The target is a protein of the quercetin dioxygenase-like cupin family. Its modelled binding site combines strands bearing several hydrophobic side chains with a short helical stretch and neighbouring loops.

Target sequence: MKFISSTEMRDIPPLPEQYHAHFTGETALEELHAGATPDDASVLLVRFEPGARNNWHSHTGGQLLFVTDGEGYVQARGEAPVLVRAGDAVACPPDEEHWHGATPEGPGMTHLAVTYGKIVWLDGHEPH

The binder is a nanobody (VHH) with this starting sequence: QVQLQESGGGLVQAGGSLRLSCVASGRFLSLVFSVWFRQAPGKERKFVAAIEYTETTYAESVKGRFTISRDNAKNTVHLQMNSLKPEDTAVYYCHSEERAFGYGYWGKGTQVTVSS

Here is the predicted structure of the unmutated complex.
Amino acid sequence: MKFISSTEMRDIPPLPEQYHAHFTGETALEELHAGATPDDASVLLVRFEPGARNNWHSHTGGQLLFVTDGEGYVQARGEAPVLVRAGDAVACPPDEEHWHGATPEGPGMTHLAVTYGKIVWLDGHEPH
Amino acid sequence: QVQLQESGGGLVQAGGSLRLSCVASGRFLSLVFSVWFRQAPGKERKFVAAIEYTETTYAESVKGRFTISRDNAKNTVHLQMNSLKPEDTAVYYCHSEERAFGYGYWGKGTQVTVSS
């Protein structure tokens, strides 16, 4: 068993530089769980400062977002953005193209991302 | 920045052994897929061995002679090369990919020279 305190979940280190091409604005990120096999979930804790967001992307095995703090948007391609707040969850089916981030006027947003399969970034940046 | 650094290359006589290491440094998400490639002068880069989580795969030309392994505590991937032949002479490159964002990283290469 690995214990991760709520204090540690509030002190998220800055997004590593190599990932900056996939994000706009100030973001922090920590890997909470890496998954033991290709079929296991990976879990990230992500913080978006006001107005920060990621680029359009999809997950081949789907993704669950659980908002732990603040407020933001999640938008699937072809749909209107959905406003989300602490305590909300968004279940993204496999291969759904979407983005998420914090509202510009709000306090920022922190969420868990429980992800299956591989990520596919859509905004013209290839993995290095 | 994440960087991969190979080491352990050098000059060895045929039948000898070398152990290559590939160390990841910097801040990165978990690396779960690693591959060794090699490139002889004037040739294309060729697959040698891979490790994905715990599963290993080898090029036919190296099966039974080479062993890939990973030390997660040190963020290091190894290639144990036994029964070396002159045709194993090449620059050996390490490539590792992360699970979360799918980024791949390359090392600078290490020269292996096998003399007869």
């Amino acid at each position: 068993m690995k214990f991760i305190s709520s204090t540690e979940m509030r002190d998220i280190p800055p997004l590593p530089e190599q990932y900056h091409a996939h994000f706009t604005g100030e973001t922090a990120l920590e890997e909470l769980h890496a998954g033991a096999t290709p079929d296991d979930a990976s879990v990230l804790l992500v913080r978006f400062e006001p107005g920060a967001r990621n680029n359009w992307h999809s997950h081949t095995g789907g993704q669950l977002l659980f908002v732990t703090d603040g407020e933001g948007y999640v938008q699937a391609r072809g749909e209107a953005p959905v406003l989300v707040r602490a305590g909300d969850a968004v279940a993204c089916p496999p291969d759904e193209e979407h983005w998420h981030g914090a509202t510009p006027e709000g306090p920022g947003m922190t969420h868990l991302a429980v992800t299956y399969g591989k990520i596919v970034w859509l905004d013209g940046h290839e993995p290095h | 920045q994440v960087q991969l650094q190979e080491s352990g290359g050098g000059l060895v006589q045929a039948g000898g052994s070398l152990r290559l290491s590939c160390v990841a440094s910097g801040r990165f998400l978990s690396l779960v897929f690693s591959v060794w490639f090699r490139q002889a002068p004037g040739k294309e880069r060729k697959f040698v061995a891979a490790i994905e989580y715990t599963e290993t795969t080898y090029a036919e030309s190296v099966k039974g002679r080479f062993t890939i392994s990973r030390d997660n505590a040190k963020n290091t991937v190894h290639l144990q090369m036994n029964s070396l032949k002159p045709e194993d002479t090449a620059v050996y490159y390490c490539h590792s990919e992360e699970r979360a964002f799918g980024y791949g990283y390359w090392g600078k290469g290490t020269q292996v020279t096998v003399s007869s």

All structures and effects on binding are computed predictions, not measurements. Numbering is sequential along each chain and follows no antibody scheme.

At the start, binder CDR1 residues Arg27, Leu29 and Ser30 meet target Pro13, Pro16, Tyr19, Leu29 and Glu31, while Tyr53 of CDR2 lies against the target's Ala36–Pro38 loop. In CDR3, Phe101 sits among target Tyr19, Phe23, Leu29, Leu44, Ile119 and Trp121. Each mutant is made from and compared with the working design, the best sequence up to that point.

Following Gly102Gln/Tyr103Asn/Gly104Asp in CDR3, the binder is predicted to bind about as strongly as before. Tyr103 lies against target Gln18, Tyr19 and His22, hydrogen bonding to His22 and the Gln18 backbone, whereas Asn103 only grazes Gln18 and Tyr19. Gln102 gains contact with target Lys118, and Asp104 finds no steady partner. Gains may offset losses, or the tyrosine may contribute little. The starting sequence remains the working design.

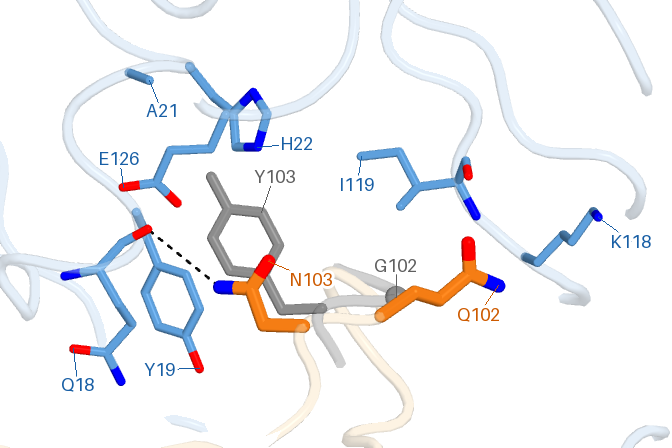
Tyr103Asn and Gly102Gln are shown with old side chains in gray, new ones in orange, and target residues, including Gln18, Tyr19, His22 and Lys118, in blue. The close-ups each come from a single predicted structure, whose polar contacts are dashed; the text goes by what most predictions agree on, which may be fewer bonds.

The Gly104Met change is predicted to hurt binding severely. Gly104 has no steady contact with the target, and the mutant cannot be placed reliably, so contacts do not explain the loss. Since aspartate is tolerated here in the preceding mutant, a strict need for glycine seems unlikely. Gly104 is retained.

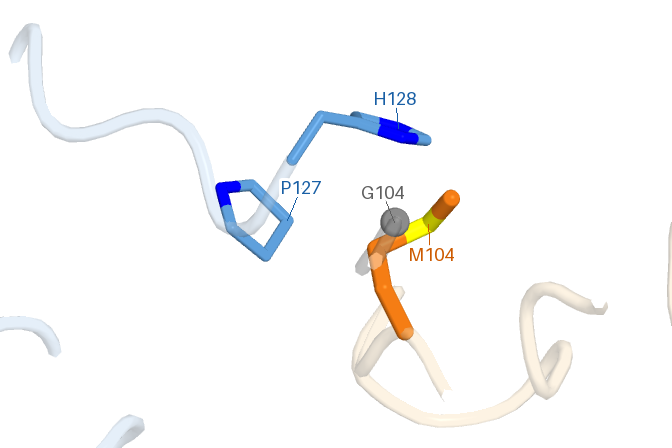
Gly104Met is shown with target Pro127 and His128.

Checked in silico, Leu29Gly/Ala100Met/Gly104Leu looks like a downgrade. In the working design, binder Leu29 rests against target Tyr19, Leu29 and Glu31, and Ala100 against target Leu44. The mutant has no dependable modelled position. Glycine may give up useful packing and methionine may crowd the alanine's site, but neither effect can be separated from Gly104Leu. None is kept.

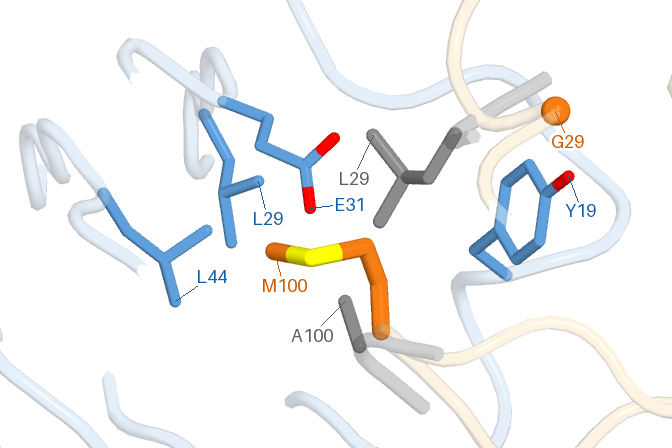
Ala100Met and Leu29Gly are shown with target Tyr19, Leu29, Glu31 and Leu44.

Here Arg99Val keeps predicted binding roughly steady. The CDR3 arginine hydrogen bonds to target Ser42 and the backbone of Thr37 and Asp40, while valine only brushes Ser42 and Gly117. Binder Phe101 also loses contact with target Leu44. The arginine's bonds may do little more than repay the cost of desolvating and ordering a long, charged side chain. The working design keeps Arg99.

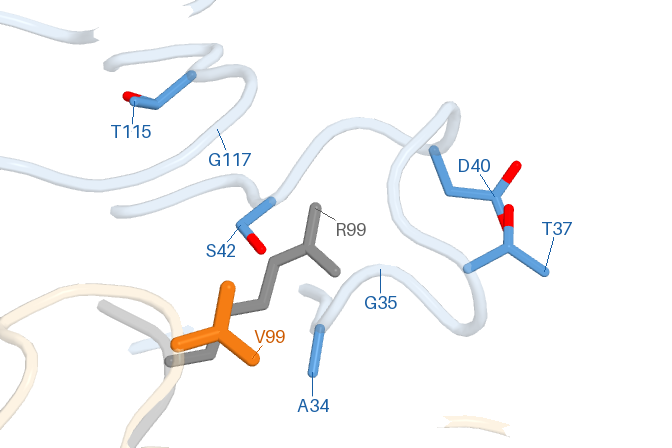
Arg99Val is shown with target residues including Thr37, Asp40, Ser42 and Gly117.

Introduced into this binder, Thr54Glu/Phe101Leu/Tyr103Ala is an improvement for predicted binding. Leu101 keeps target Tyr19, Leu29 and Leu44, gives up the ring's packing against Phe23, Ile119 and Trp121, and gains a backbone hydrogen bond to Trp121. Ala103 retains only target Tyr19, and position 54 in CDR2 has no steady contact before or after. Smaller side chains may let CDR3 settle more favorably, although no single replacement can be credited. All three enter the working design.

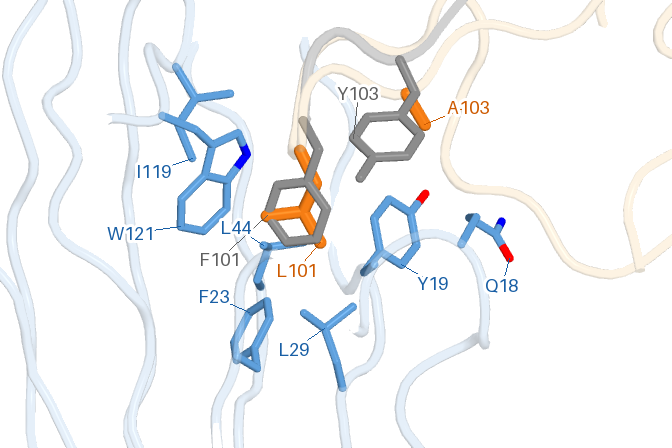
Phe101Leu and Tyr103Ala are shown with target residues including Tyr19, Phe23, Leu29, Leu44 and Trp121.

Following Arg27Gly/Arg99Tyr/Leu101Tyr, the binder is expected to bind far more weakly. No reliable complex emerges. Glycine removes the Arg27 side chain, which lies against target Pro13 and Pro16 and bonds to the backbone of target Pro14 and Leu29. The tyrosines add bulky rings at the polar site of Arg99 and the hydrophobic site of Leu101. Any of these could be responsible, and all are discarded.

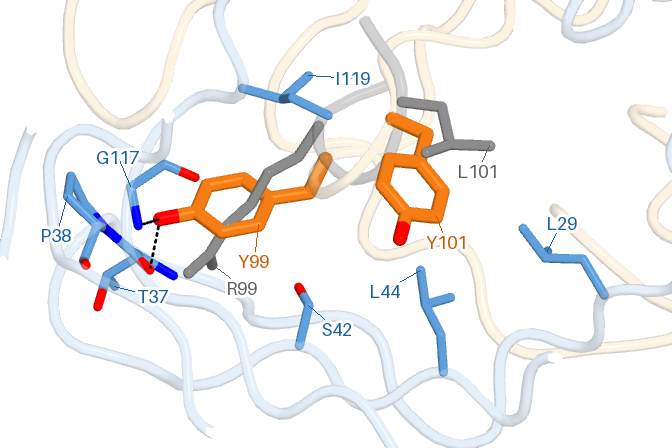
Arg99Tyr and Leu101Tyr are shown with target residues including Leu29, Thr37, Ser42 and Leu44.

The Glu98Thr/Leu101Phe/Gly104Asp change greatly hurts computed binding. Binder Glu98 touches and hydrogen bonds to target Tyr19, which the shorter threonine may be unable to reach. Phe101 and Asp104 are tolerated together in the first mutant, which casts some suspicion on Thr98. The background differs, however, and this mutant's placement is too uncertain to confirm it. The working design is unchanged.

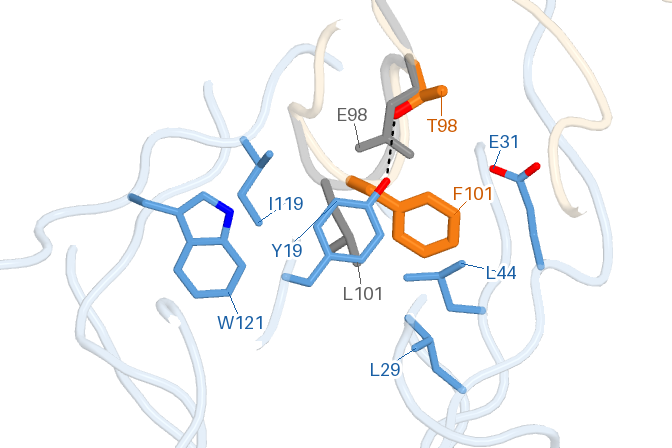
Leu101Phe and Glu98Thr are shown with target residues including Tyr19, Leu29, Glu31 and Trp121.

Assessed computationally, Glu52Trp/Arg99His/Tyr105Arg looks like a major downgrade. In the working design, Glu52 of CDR2 grazes target Lys118, Arg99 bonds to target Ser42 and nearby backbone, and Tyr105 of CDR3 bonds to target Gln18 and Tyr19. The mutant yields no trustworthy arrangement. Added bulk, altered charge and lost hydrogen bonds are all plausible causes, and the set is dropped.

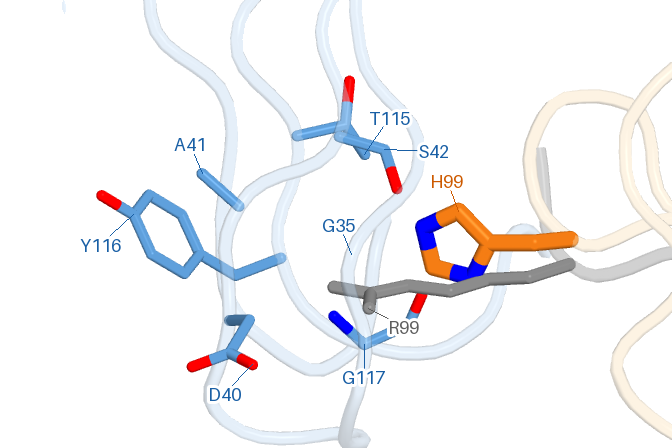
Arg99His is shown with target residues including Asp40, Ser42, Thr115 and Gly117.

Here Ala103Arg sharply lowers predicted binding. Alanine sits against target Tyr19, while the contacts of arginine cannot be assigned with confidence. Size alone is an unlikely explanation, because tyrosine fits here in the starting design. A long, positively charged side chain may be poorly suited to this spot beside the target helix. Ala103 stays.

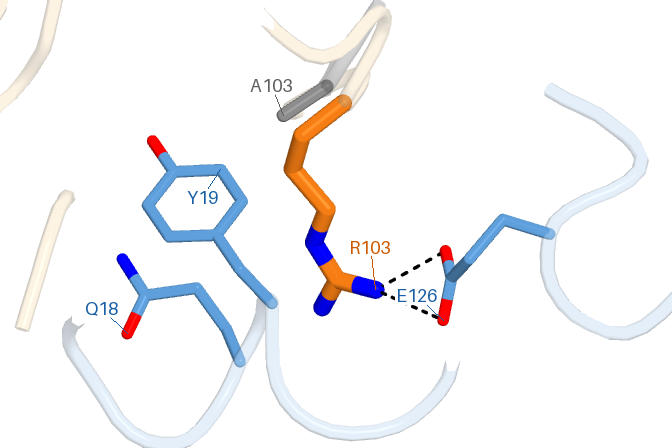
Ala103Arg is shown with target Gln18, Tyr19 and Glu126.

Introduced into this binder, Gly102Ser is a large setback for modelled binding. Glycine only skims target Ile119, and the serine mutant has no well-defined position on the target. The present CDR3 may need a backbone conformation that favors glycine. Any such need would depend on context, since Gln102 is tolerated among different neighbours in the first mutant. Gly102 is retained.

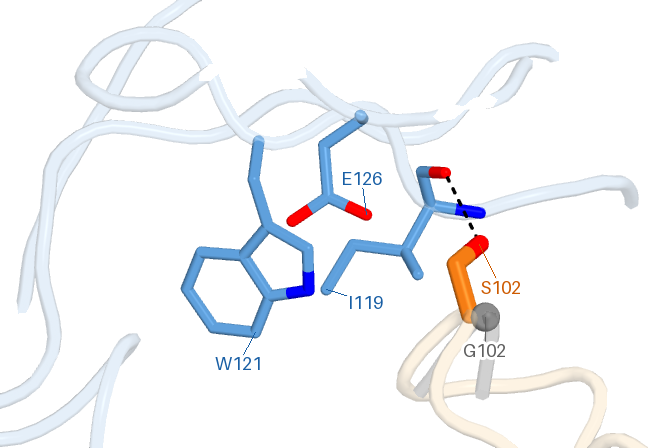
Gly102Ser is shown with target Ile119, Trp121 and Glu126.

Following Tyr53Val, the binder is predicted to hold the target about as strongly as before. The CDR2 tyrosine covers target Ala36, Thr37 and Pro38, whereas valine reaches only Ala36. The ring's wider coverage of this loop therefore appears to add little. Tyr53 remains in the working design.

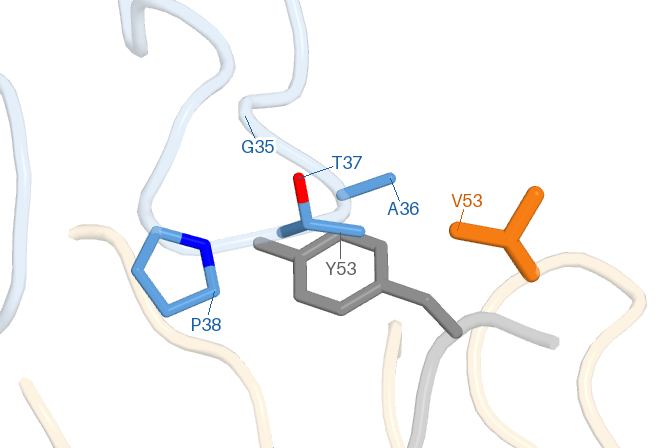
Tyr53Val is shown with target Gly35, Ala36, Thr37 and Pro38.

The Phe28Ile change helps predicted binding. Phenylalanine at this CDR1 position has no steady target contact, and isoleucine makes only a glancing one with Gln18, which hardly explains the gain. The smaller, branched side chain may help position its binder neighbours Arg27 and Leu29. Ile28 is carried forward.

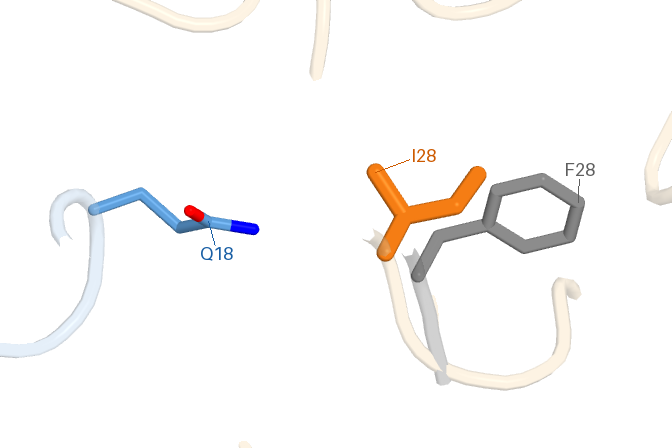
Phe28Ile is shown with target Gln18.

Checked in silico, Arg27Gly/Ser30Gln/Ala100Thr looks like a step down. Gly27 loses the arginine's proline packing and hydrogen bonds. Gln30 bonds to the backbone of target Gly35, replacing the serine's bonds to Glu31, and Thr100 trades target Leu44 for contact with Tyr19 and a bond to Glu31. Binder Leu29 also loses target Leu29 and Glu31, although Leu101 gains Phe23 and Trp121. A loosened CDR1 seems to outweigh the gains in CDR3, and the mutant is set aside.

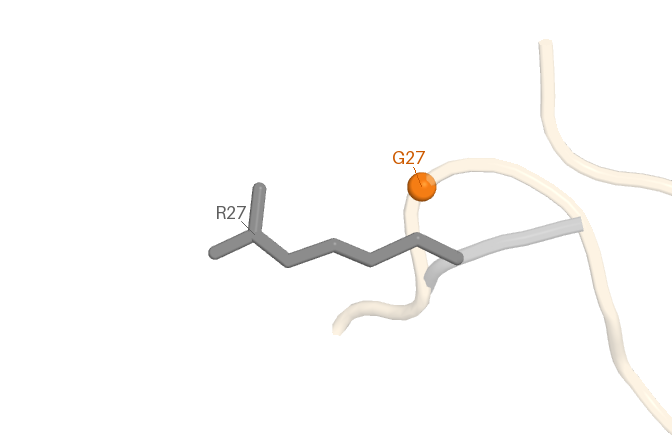
Arg27Gly is shown with the old binder laid onto the new pose and no target residue near enough to draw.

Here Phe33Leu raises computed binding. Neither side chain at this CDR1 position makes steady contact with the target, but binder Arg99 gains a hydrogen bond to the backbone of target Gly117, a bond also seen in an earlier working design. The effect is probably indirect, perhaps through packing within the nanobody that adjusts CDR3. Leu33 joins the working design.

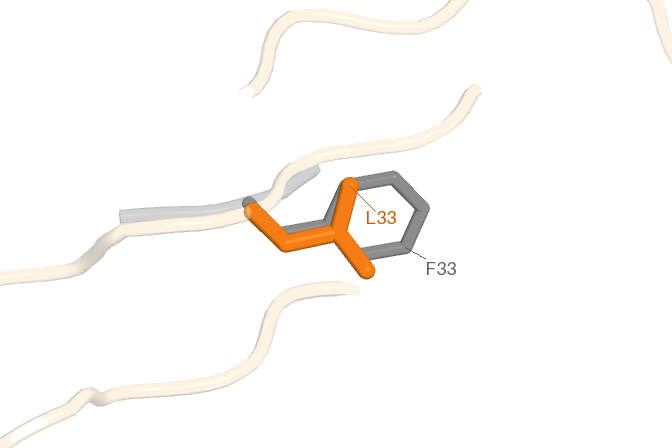
Phe33Leu is shown with no target residue near enough to draw.

Introduced into this binder, Ile28Phe/Glu54Thr/Leu101Phe is a setback for predicted binding. All three restore starting residues. Phe101 adds packing against target Phe23, Leu44 and Trp121 but lacks the backbone hydrogen bond to Trp121, and binder Arg99 loses its bond to target Gly117. Position 28 still grazes target Gln18 and Tyr19, while position 54 loses a faint contact with Ala36. Undoing the favorable Phe28Ile may account for some of the loss. The working design stands.

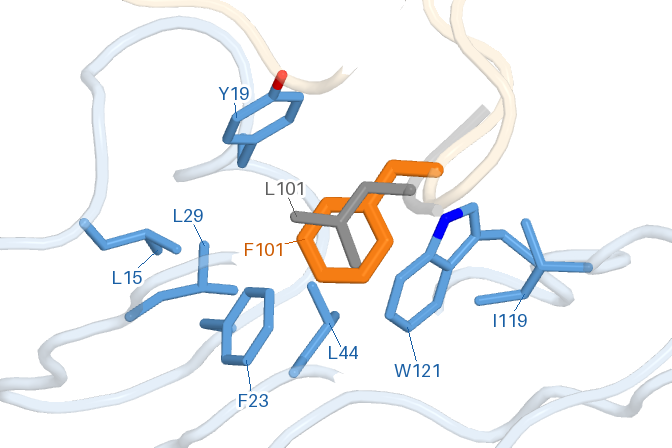
Leu101Phe is shown with target residues including Tyr19, Phe23, Leu29, Leu44 and Trp121.

Following Leu101Ile, the binder is expected to bind more weakly. Isoleucine preserves the contacts with target Tyr19 and Leu29 and the backbone bond to Trp121, and even adds packing against Trp121, so the contacts do not account for the result. Branching next to the backbone may fit this part of CDR3 less comfortably. Leu101 is kept.

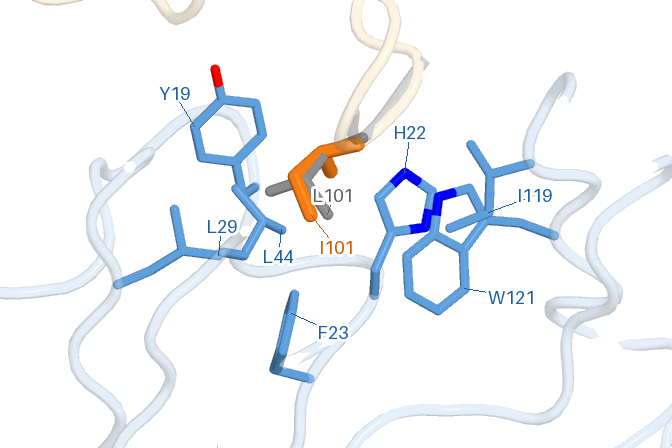
Leu101Ile is shown with target residues including Tyr19, Leu29 and Trp121.

The Gly102Phe change is predicted to hurt binding greatly. Where glycine lightly touches target Ile119, phenylalanine lies against Lys118, and binder Arg99 loses its bond to the target Gly117 backbone. Together with the serine result, this suggests that a side chain here disturbs this version of CDR3 even when it finds a contact of its own. Gly102 stays.

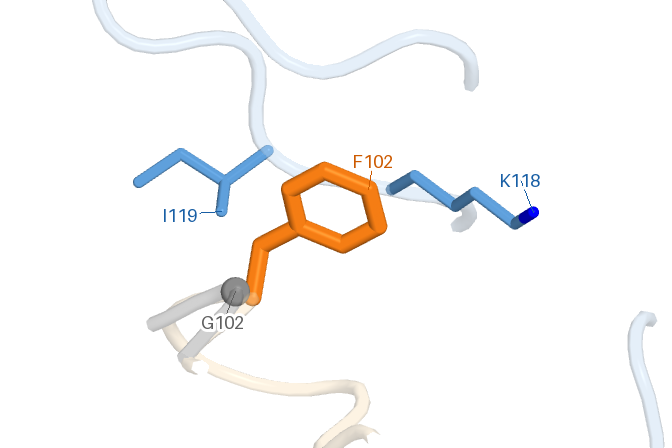
Gly102Phe is shown with target Lys118 and Ile119.

The best design overall carries Phe28Ile/Phe33Leu/Thr54Glu/Phe101Leu/Tyr103Ala. It is predicted to bind far better than the starting nanobody, with moderate confidence in the modelled interface.

Final sequence: QVQLQESGGGLVQAGGSLRLSCVASGRILSLVLSVWFRQAPGKERKFVAAIEYEETTYAESVKGRFTISRDNAKNTVHLQMNSLKPEDTAVYYCHSEERALGAGYWGKGTQVTVSS

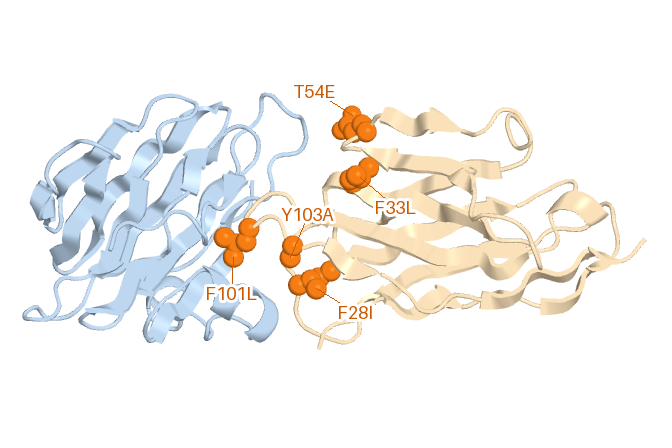
The whole final complex is shown with the target in pale blue, the binder in pale orange, and side chains that differ from the start as orange spheres.

The predictions favor a binder that surrounds target Tyr19 using both CDR1 and CDR3. In CDR1, Arg27 supplies a long hydrogen bond donor beside target Pro13 and Pro16, binder Leu29 supplies hydrophobic packing, and the small, polar Ser30 bonds to target Glu31. In CDR3, Glu98 and Tyr105 bond to target Tyr19, and the compact Ala100 meets Leu44. These positions are changed only in combinations, so their individual importance is uncertain.

Single replacements give firmer support to leucine over isoleucine at binder position 101, against target Tyr19 and Leu29, and to glycine at 102 and alanine over arginine at 103. They also favor aliphatic residues over phenylalanine at 28 and 33, despite little or no target contact. Binder Tyr53 and Arg99 can each give way to valine with little predicted effect, so more contacts need not mean a better design. The predictions argue against methionine at 104, arginine at 103, a side chain at 102 between Leu101 and Ala103, and combinations that strip CDR1 of Arg27 or Leu29.